User: The target is a metalloregulator ArsR/SmtB family transcription factor from Actinomycetota.

Target sequence: MDVFAVLAEPARRRILDRLRRSESSVGELVRELSMGQPAVSKHLKVLREAGLVSSRTAAQQRIYRVEPRPLAALDEWLAPYRRLWDDRLDALEAHLDRQE

Starting minibinder: GLRELREAVREFKAAEPEMERDPEIGPLLSLAKAADGAGEVIEEEIRRGPSPELRALYEASRRALEKILEELSRLSPPMARLVRASREVEAQQ

Predicted complex (target, then binder):
Amino acid sequence: MDVFAVLAEPARRRILDRLRRSESSVGELVRELSMGQPAVSKHLKVLREAGLVSSRTAAQQRIYRVEPRPLAALDEWLAPYRRLWDDRLDALEAHLDRQE
Amino acid sequence: GLRELREAVREFKAAEPEMERDPEIGPLLSLAKAADGAGEVIEEEIRRGPSPELRALYEASRRALEKILEELSRLSPPMARLVRASREVEAQQ
Repeated sequence: MDVFAVLAEPARRRILDRLRRSESSVGELVRELSMGQPAVSKHLKVLREAGLVSSRTAAQQRIYRVEPRPLAALDEWLAPYRRLWDDRLDALEAHLDRQE
Repeated sequence: GLRELREAVREFKAAEPEMERDPEIGPLLSLAKAADGAGEVIEEEIRRGPSPELRALYEASRRALEKILEELSRLSPPMARLVRASREVEAQQ
């Protein structure tokens, strides 16, 4: 699963941001994020298949939580690519300044 | 052209500290940077040895980046101008 495609979807980022504050049921996500239940369920499936969230059954509800280790590993993995952008933008600026 | 791109780059860099502090824009900017950098690495790998798998991965990365930049451009005028100016220079080449 392409993690950038997973995270490029704003609805999935909103779900992750909400779950980072506390674990939640589908119903709570539907109400708090003003998203339809089919959409919430679909996004949670994608997030779970990507390993970013997990669920458990509690009192006949399915409770979702973010998986902190996969997210932390992803952040560390992505850091060099973010630095590449910074380096390239600095190089572009320097190049453009020389064109004057 | 190049003048518009230069102005857009300068404007973006001036705005970047504020964008990074913004709780909505900051994480999205971080994601855009990562996606763009990853795409550059994949593109370099394609130059060394093209394959259908690498091409598909590159195209998926580019589609994801485009979605991220579209959202970021709606939230940040400096980003919108940088994206537009970059595309115009690219189209002229």

Reply: All effects on binding described here, like the structures, are computed predictions rather than laboratory measurements.

User: In what direction, if any, would giving the binder aspartate in place of Ser30, leucine in place of Val41 and valine in place of Ala64 move binding?

Reply: Sharply downward, by prediction, so the starting design remains the template, our best so far. In it, Ser30 hydrogen-bonds to target Arg82, while Val41 and Ala64 meet target Tyr81 and Phe4. The variant has no reliable pose; larger side chains may crowd those rings.

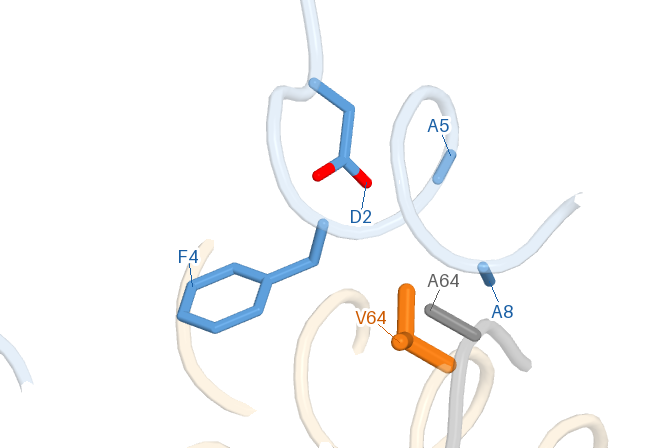
Valine (new, orange) in place of Ala64 (old, gray), with target Phe4, Ala5 and Ala8 (blue). These views use one predicted model apiece and draw its polar contacts as dashes; the description keeps to bonds found in a majority of the models.

User: Sort arginine in place of Lys13, methionine in place of Lys33 and glutamine in place of Ala64: stronger binder, weaker or unchanged?

Reply: A much weaker predicted binder, with no dependable pose. Lys13 pairs with target Asp90 and Glu93, and Lys33 with target Asp86. Methionine cannot form a salt bridge, which may contribute.

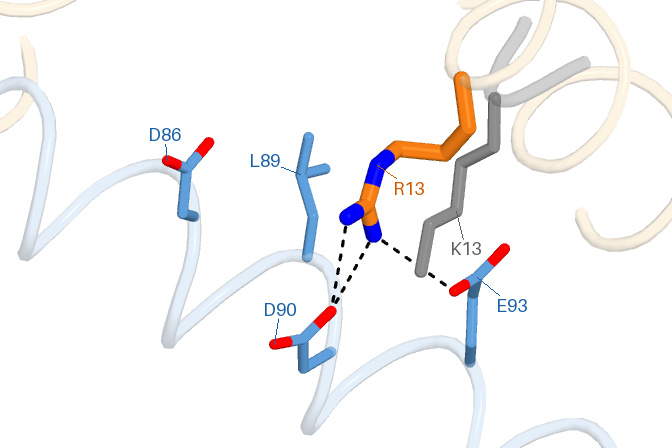
Arginine in place of Lys13, with target Leu89, Asp90 and Glu93.

User: Any binding penalty from isoleucine in place of Leu28 and arginine in place of Lys33?

Reply: Yes, a large predicted penalty. Leu28 only grazes target Arg13, while Lys33 lies against target Arg82 and Trp85. Both edits are conservative, and without a trustworthy pose the loss is unexplained.

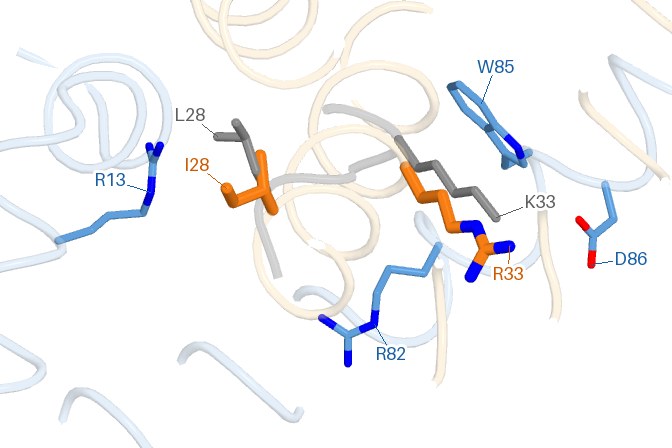
Arginine in place of Lys33 and isoleucine in place of Leu28, with target Arg13, Trp85 and Asp86.

User: Say what glutamine in place of Leu28 and asparagine in place of Glu71 do to the interaction.

Reply: They loosen it greatly in the model, leaving placement uncertain. Glu71, on the binder's third helix, touches target Pro10 and pairs with target Arg13. Neutral asparagine cannot supply that charge.

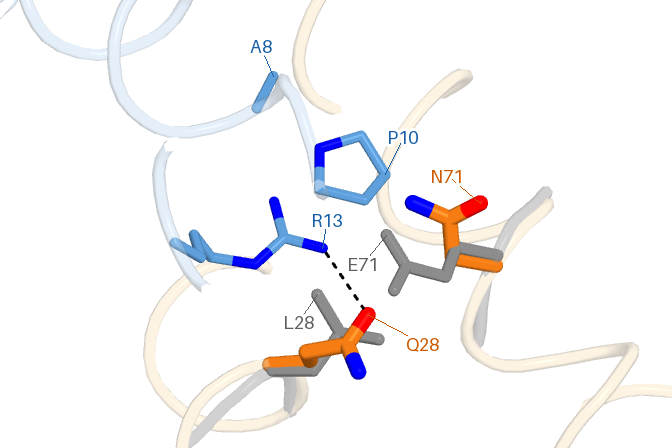
Asparagine in place of Glu71 and glutamine in place of Leu28, with target Pro10 and Arg13.

User: Do lysine in place of Arg10 and valine in place of Ala38 leave the target bound more firmly?

Reply: Yes, more firmly by prediction, and this variant becomes the template. Lys10 keeps the salt bridge to target Asp97 and adds target Glu93. Valine, on the second helix, meets target Phe4 and Tyr81 as alanine does, perhaps filling the space better. Either edit could be responsible.

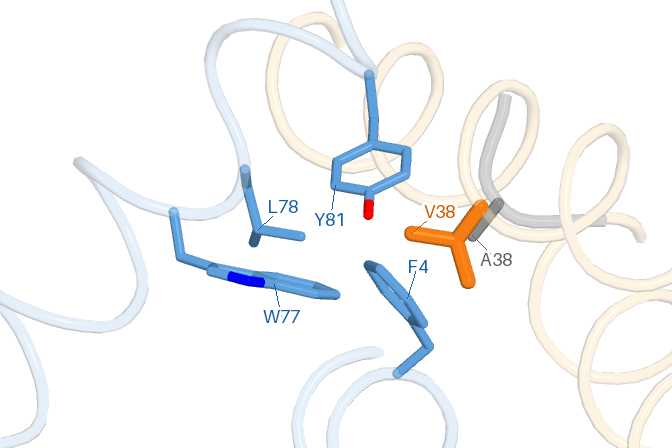
Valine in place of Ala38, with target Phe4, Leu78 and Tyr81.

User: How does methionine in place of Leu2 with valine in place of Glu71 stack up against the template?

Reply: Far behind in predicted binding, with no settled pose. Leu2 rests on target Leu96, which methionine might also manage, but valine cannot pair with target Arg13.

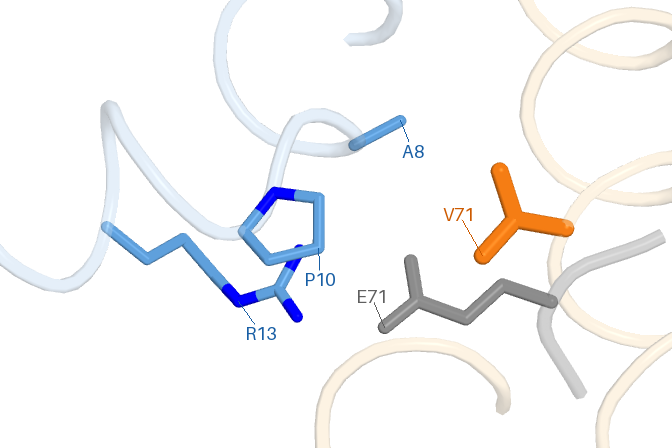
Valine in place of Glu71, with target Pro10 and Arg13.

User: Which way would valine in place of both Glu40 and Glu71 move binding?

Reply: Steeply downward, the model says, and the pose is unresolved. These glutamates pair with target Arg88 and Arg13 respectively, and valine offers neither arginine an opposite charge.

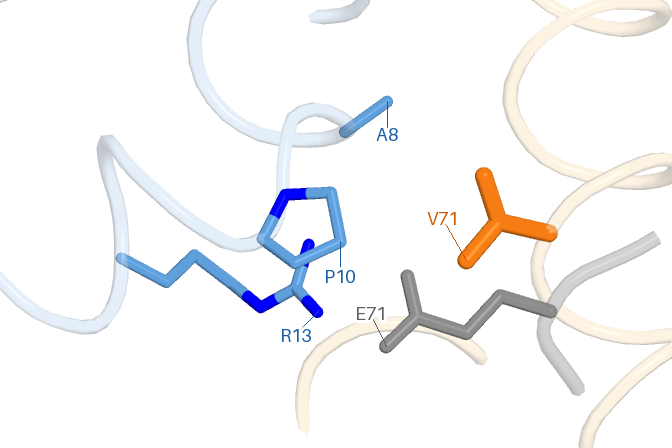
Valine in place of Glu71, with target Ala8, Pro10 and Arg13.

User: Stronger, weaker or unchanged with leucine in place of both Arg6 and Lys33?

Reply: Much weaker, as predicted, without a credible pose. Arg6 pairs with target Asp97 and Lys33 with target Asp86. Leucine can pack, but probably suits this acidic stretch poorly.

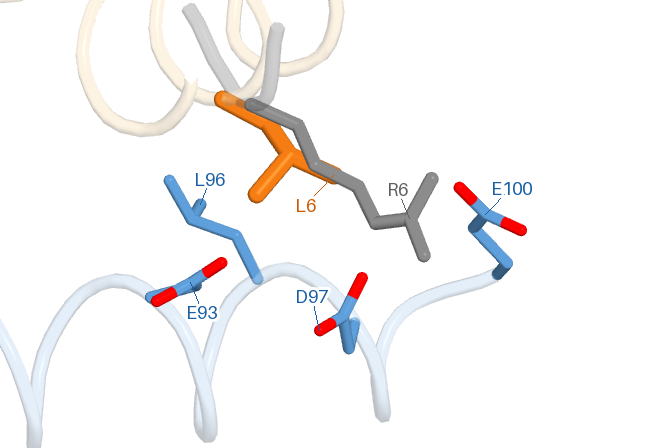
Leucine in place of Arg6, with target Leu96, Asp97 and Glu100.

User: Any penalty from valine in place of Glu40 and isoleucine in place of Ser61?

Reply: None; it's a predicted bonus, giving a new template. Val40 loses the salt bridge but still leans on target Arg88. Ile61 reaches target Phe4, where serine has no lasting contact, and that hydrophobic packing may outweigh the loss. Valine is tolerable at 40 here, casting suspicion on Val71 in the earlier pairing.

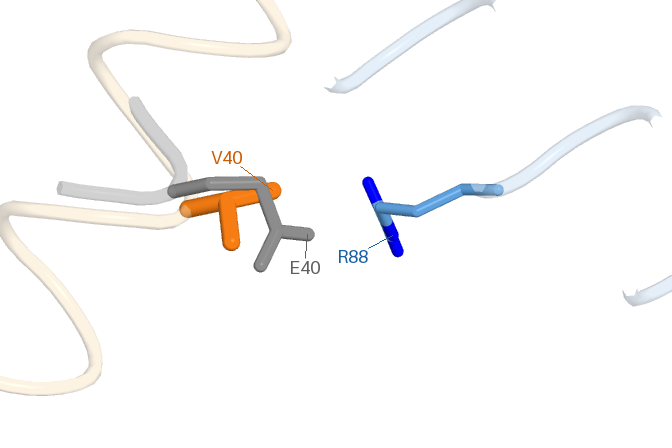
Valine in place of Glu40, with target Arg88.

User: What do threonine in place of Val38 and valine in place of Ala64 do to the interaction?

Reply: They loosen the modelled interaction considerably. Thr38 keeps target Phe4 but loses Tyr81, and binder Leu5 loses target Leu92. Val64 retains alanine's contacts with target Phe4 and Ala5. A hydroxyl may be unwelcome among these rings, or position 64 may lack room.

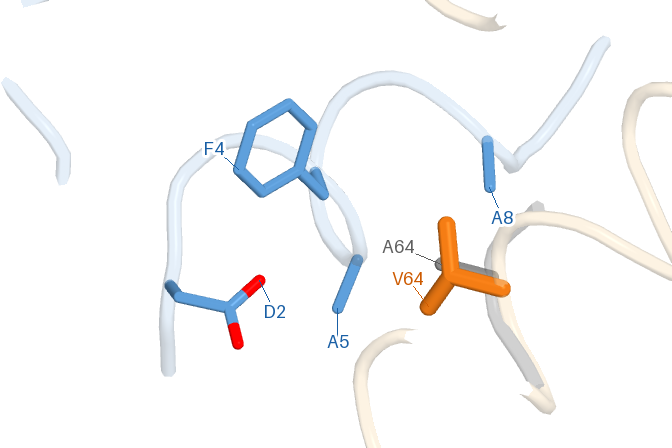
Valine in place of Ala64, with target Phe4, Ala5 and Ala8.

User: Is the target held more firmly with glutamate in place of Arg6 and asparagine in place of Glu71?

Reply: No, far less firmly in the prediction. Glu6 puts a negative charge beside target Asp97, arginine's former partner, and Asn71 merely brushes target Arg13. Binder Lys10 also loses target Glu93. Poorer charge matching is the likely cause.

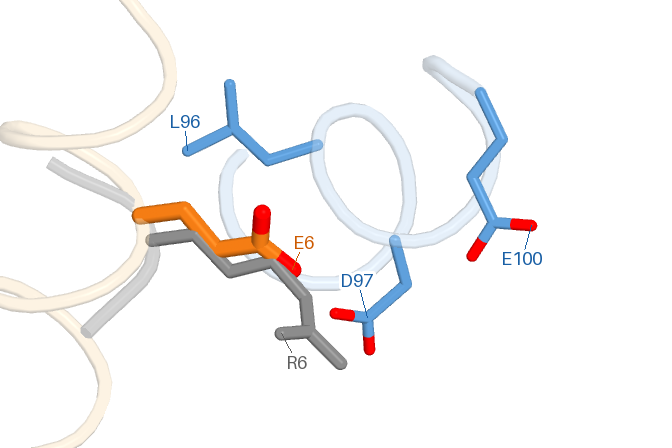
Glutamate in place of Arg6, with target Leu96, Asp97 and Glu100.

User: How does serine in place of Leu31 with leucine in place of Ala60 compare?

Reply: Far behind the template, by prediction, with no convincing pose. Leu31 covers target Phe4 and Leu7, which small, polar serine would probably expose. Ala60 only skims target Asp2, an unpromising partner for leucine.

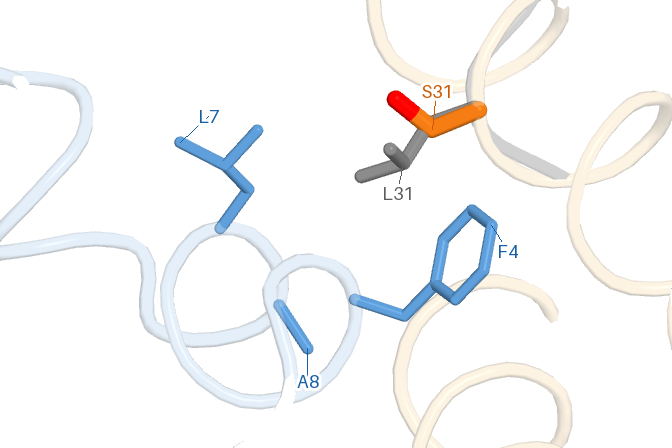
Serine in place of Leu31, overlaid on the earlier design's pose, with target Phe4 and Leu7.

User: Where would alanine in place of Arg6 and arginine in place of Lys33 move binding?

Reply: A long way downward, as computed. Ala6 keeps target Leu96 but loses Asp97 and Glu100. Arg33 still lies against target Arg82 and Trp85 but misses Asp86, and binder Lys10 loses target Glu93. At 33, positive charge alone seems insufficient.

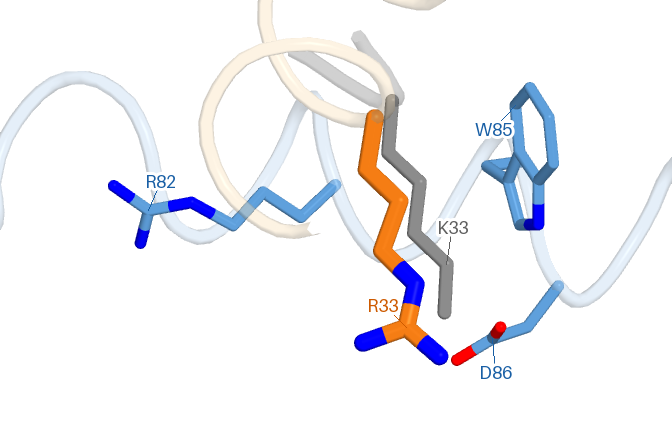
Arginine in place of Lys33, with target Arg82, Trp85 and Asp86.

User: Sort isoleucine in place of Lys10, leucine in place of Lys13 and phenylalanine in place of Glu71.

Reply: A far weaker predicted binder, with no clear placement. The lysines pair with target Asp90, Glu93 and Asp97 between them, and Glu71 with target Arg13. Hydrophobic replacements cannot form those bridges.

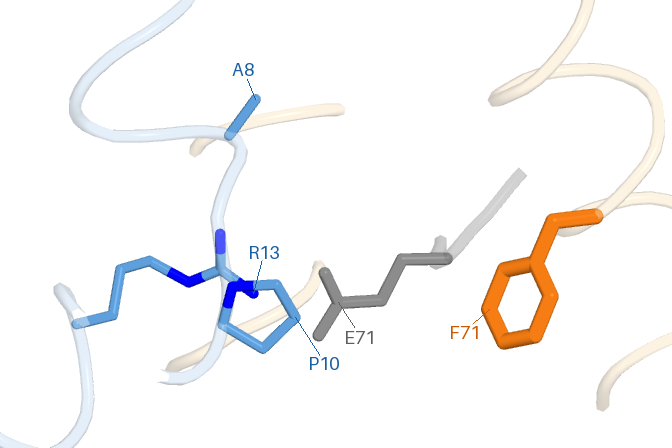
Phenylalanine in place of Glu71, overlaid on the earlier design's pose, with target Pro10 and Arg13.

User: Any penalty from lysine in place of Leu28 and glycine in place of Ala35?

Reply: Yes, a heavy predicted one, and the pose is uncertain. In this template Leu28 rests against target Arg13, which could repel lysine. Glycine removes the methyl touching target Phe4 and may destabilize the second helix.

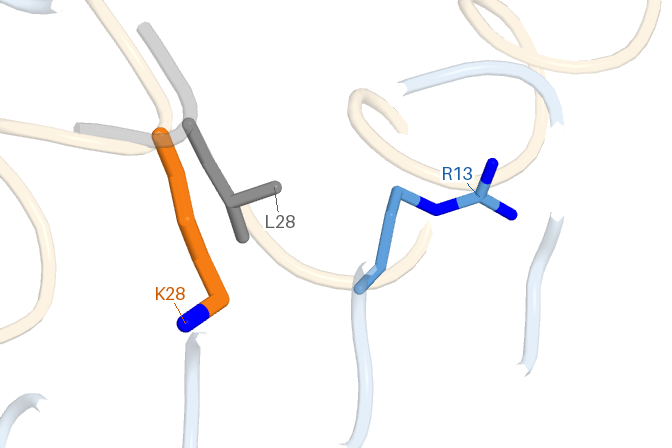
Lysine in place of Leu28, with target Arg13.

User: What do arginine in place of Lys10 and alanine in place of Val38 do?

Reply: They loosen the predicted interaction. Arg10 keeps target Asp97 but loses Glu93, while Ala38 meets target Phe4 and Tyr81 with less bulk. Restoring these starting residues supports the earlier gain without separating the two edits.

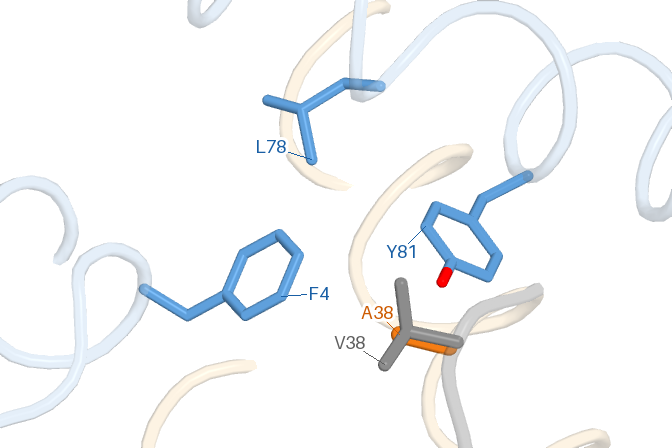
Alanine in place of Val38, with target Phe4, Leu78 and Tyr81.

User: Is binding firmer with lysine in place of Arg6, arginine in place of Lys10 and phenylalanine in place of Ala64?

Reply: No, it is expected to be much less firm. Lys6 bridges to target Asp97 and Glu100, but Arg10 loses target Glu93. Phe64 reaches target Phe4, Leu7 and Ala8 while binder Leu31 loses Phe4 and Leu7, suggesting the ring displaces existing packing.

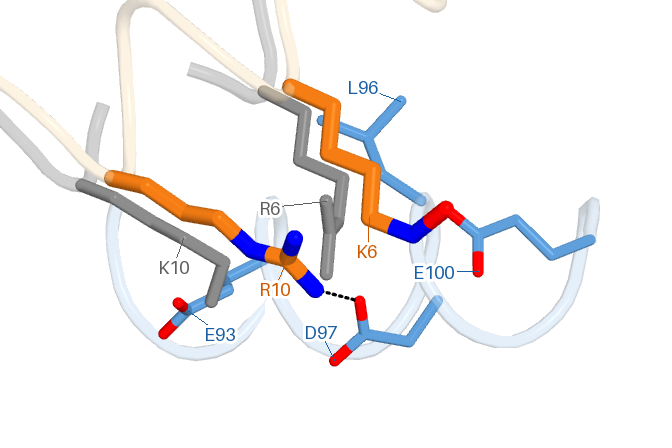
Lysine in place of Arg6 and arginine in place of Lys10, with target Glu93, Asp97 and Glu100.

User: How does tyrosine in place of Asp36, aspartate in place of Glu59 and methionine in place of Ile68 stack up?

Reply: Ahead in predicted binding, so it becomes the template. Tyr36 gives up a salt bridge with target Arg88 but lies across target Leu84, Trp85 and Arg88, a plausible though unisolated source of the gain. Position 59 has no steady contact, and Met68 keeps target Ala8. Binder Lys67 and Met79 gain target Ala8 and Trp85 respectively, while Ser30 loses its hydrogen bond.

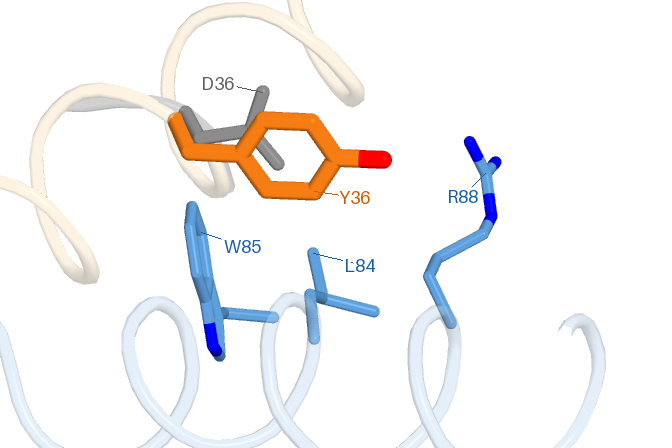
Tyrosine in place of Asp36, with target Leu84, Trp85 and Arg88.

User: In what direction would isoleucine in place of Val9 and phenylalanine in place of Ile61 move binding?

Reply: Downward, by prediction. Ile9 still meets target Leu89, Leu92 and Glu93, and Phe61 still meets target Phe4. Binder Leu69 gains target Trp85, but Leu5 loses target Leu92, so the added bulk may shift the fit.

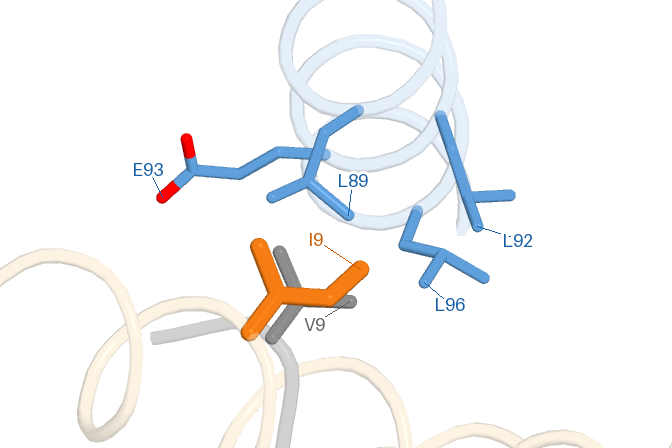
Isoleucine in place of Val9, with target Leu89, Leu92 and Glu93.

User: Which design is best overall?

Reply: The one carrying Lys10, Tyr36, Val38, Val40, Asp59, Ile61 and Met68. Its predicted binding is far better than the starting design's, and its interface is confidently modelled.

Final sequence: GLRELREAVKEFKAAEPEMERDPEIGPLLSLAKAAYGVGVVIEEEIRRGPSPELRALYDAIRRALEKMLEELSRLSPPMARLVRASREVEAQQ

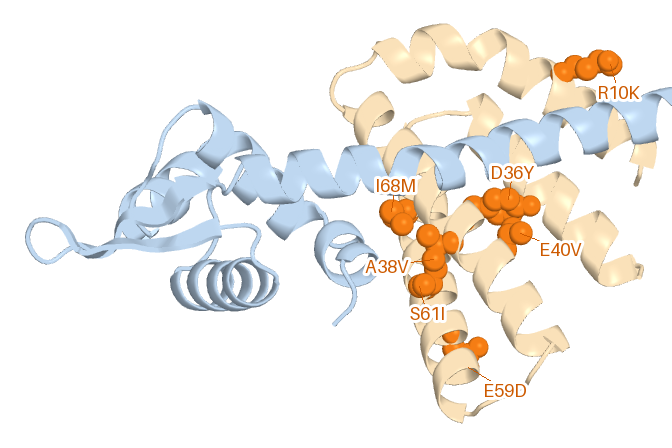
The final complex, with the target pale blue, the binder pale orange and changed side chains as orange spheres.

User: What does this target want from a binder?

Reply: The predictions favor closely fitted hydrophobic side chains around target Phe4 and Tyr81, from binder Leu31, Ala34, Ala35, Val38, Val41, Ile61 and Ala64. Binder Leu2, Leu5, Val9 and Phe12 follow target Leu96, Leu92, Leu89 and Trp85. Near target Leu84 and Arg88, packing by Tyr36 and Val40 can replace acidic residues.

They also favor binder Arg6, Lys10, Lys13 and Lys33 facing target Asp86, Asp90, Glu93 and Asp97, and binder Glu71 facing target Arg13.

They argue against removing those charges, putting arginine at 33, enlarging Ala64, or making 28, 31 or 38 polar. Since edits always come in groups, each single-position preference remains an inference.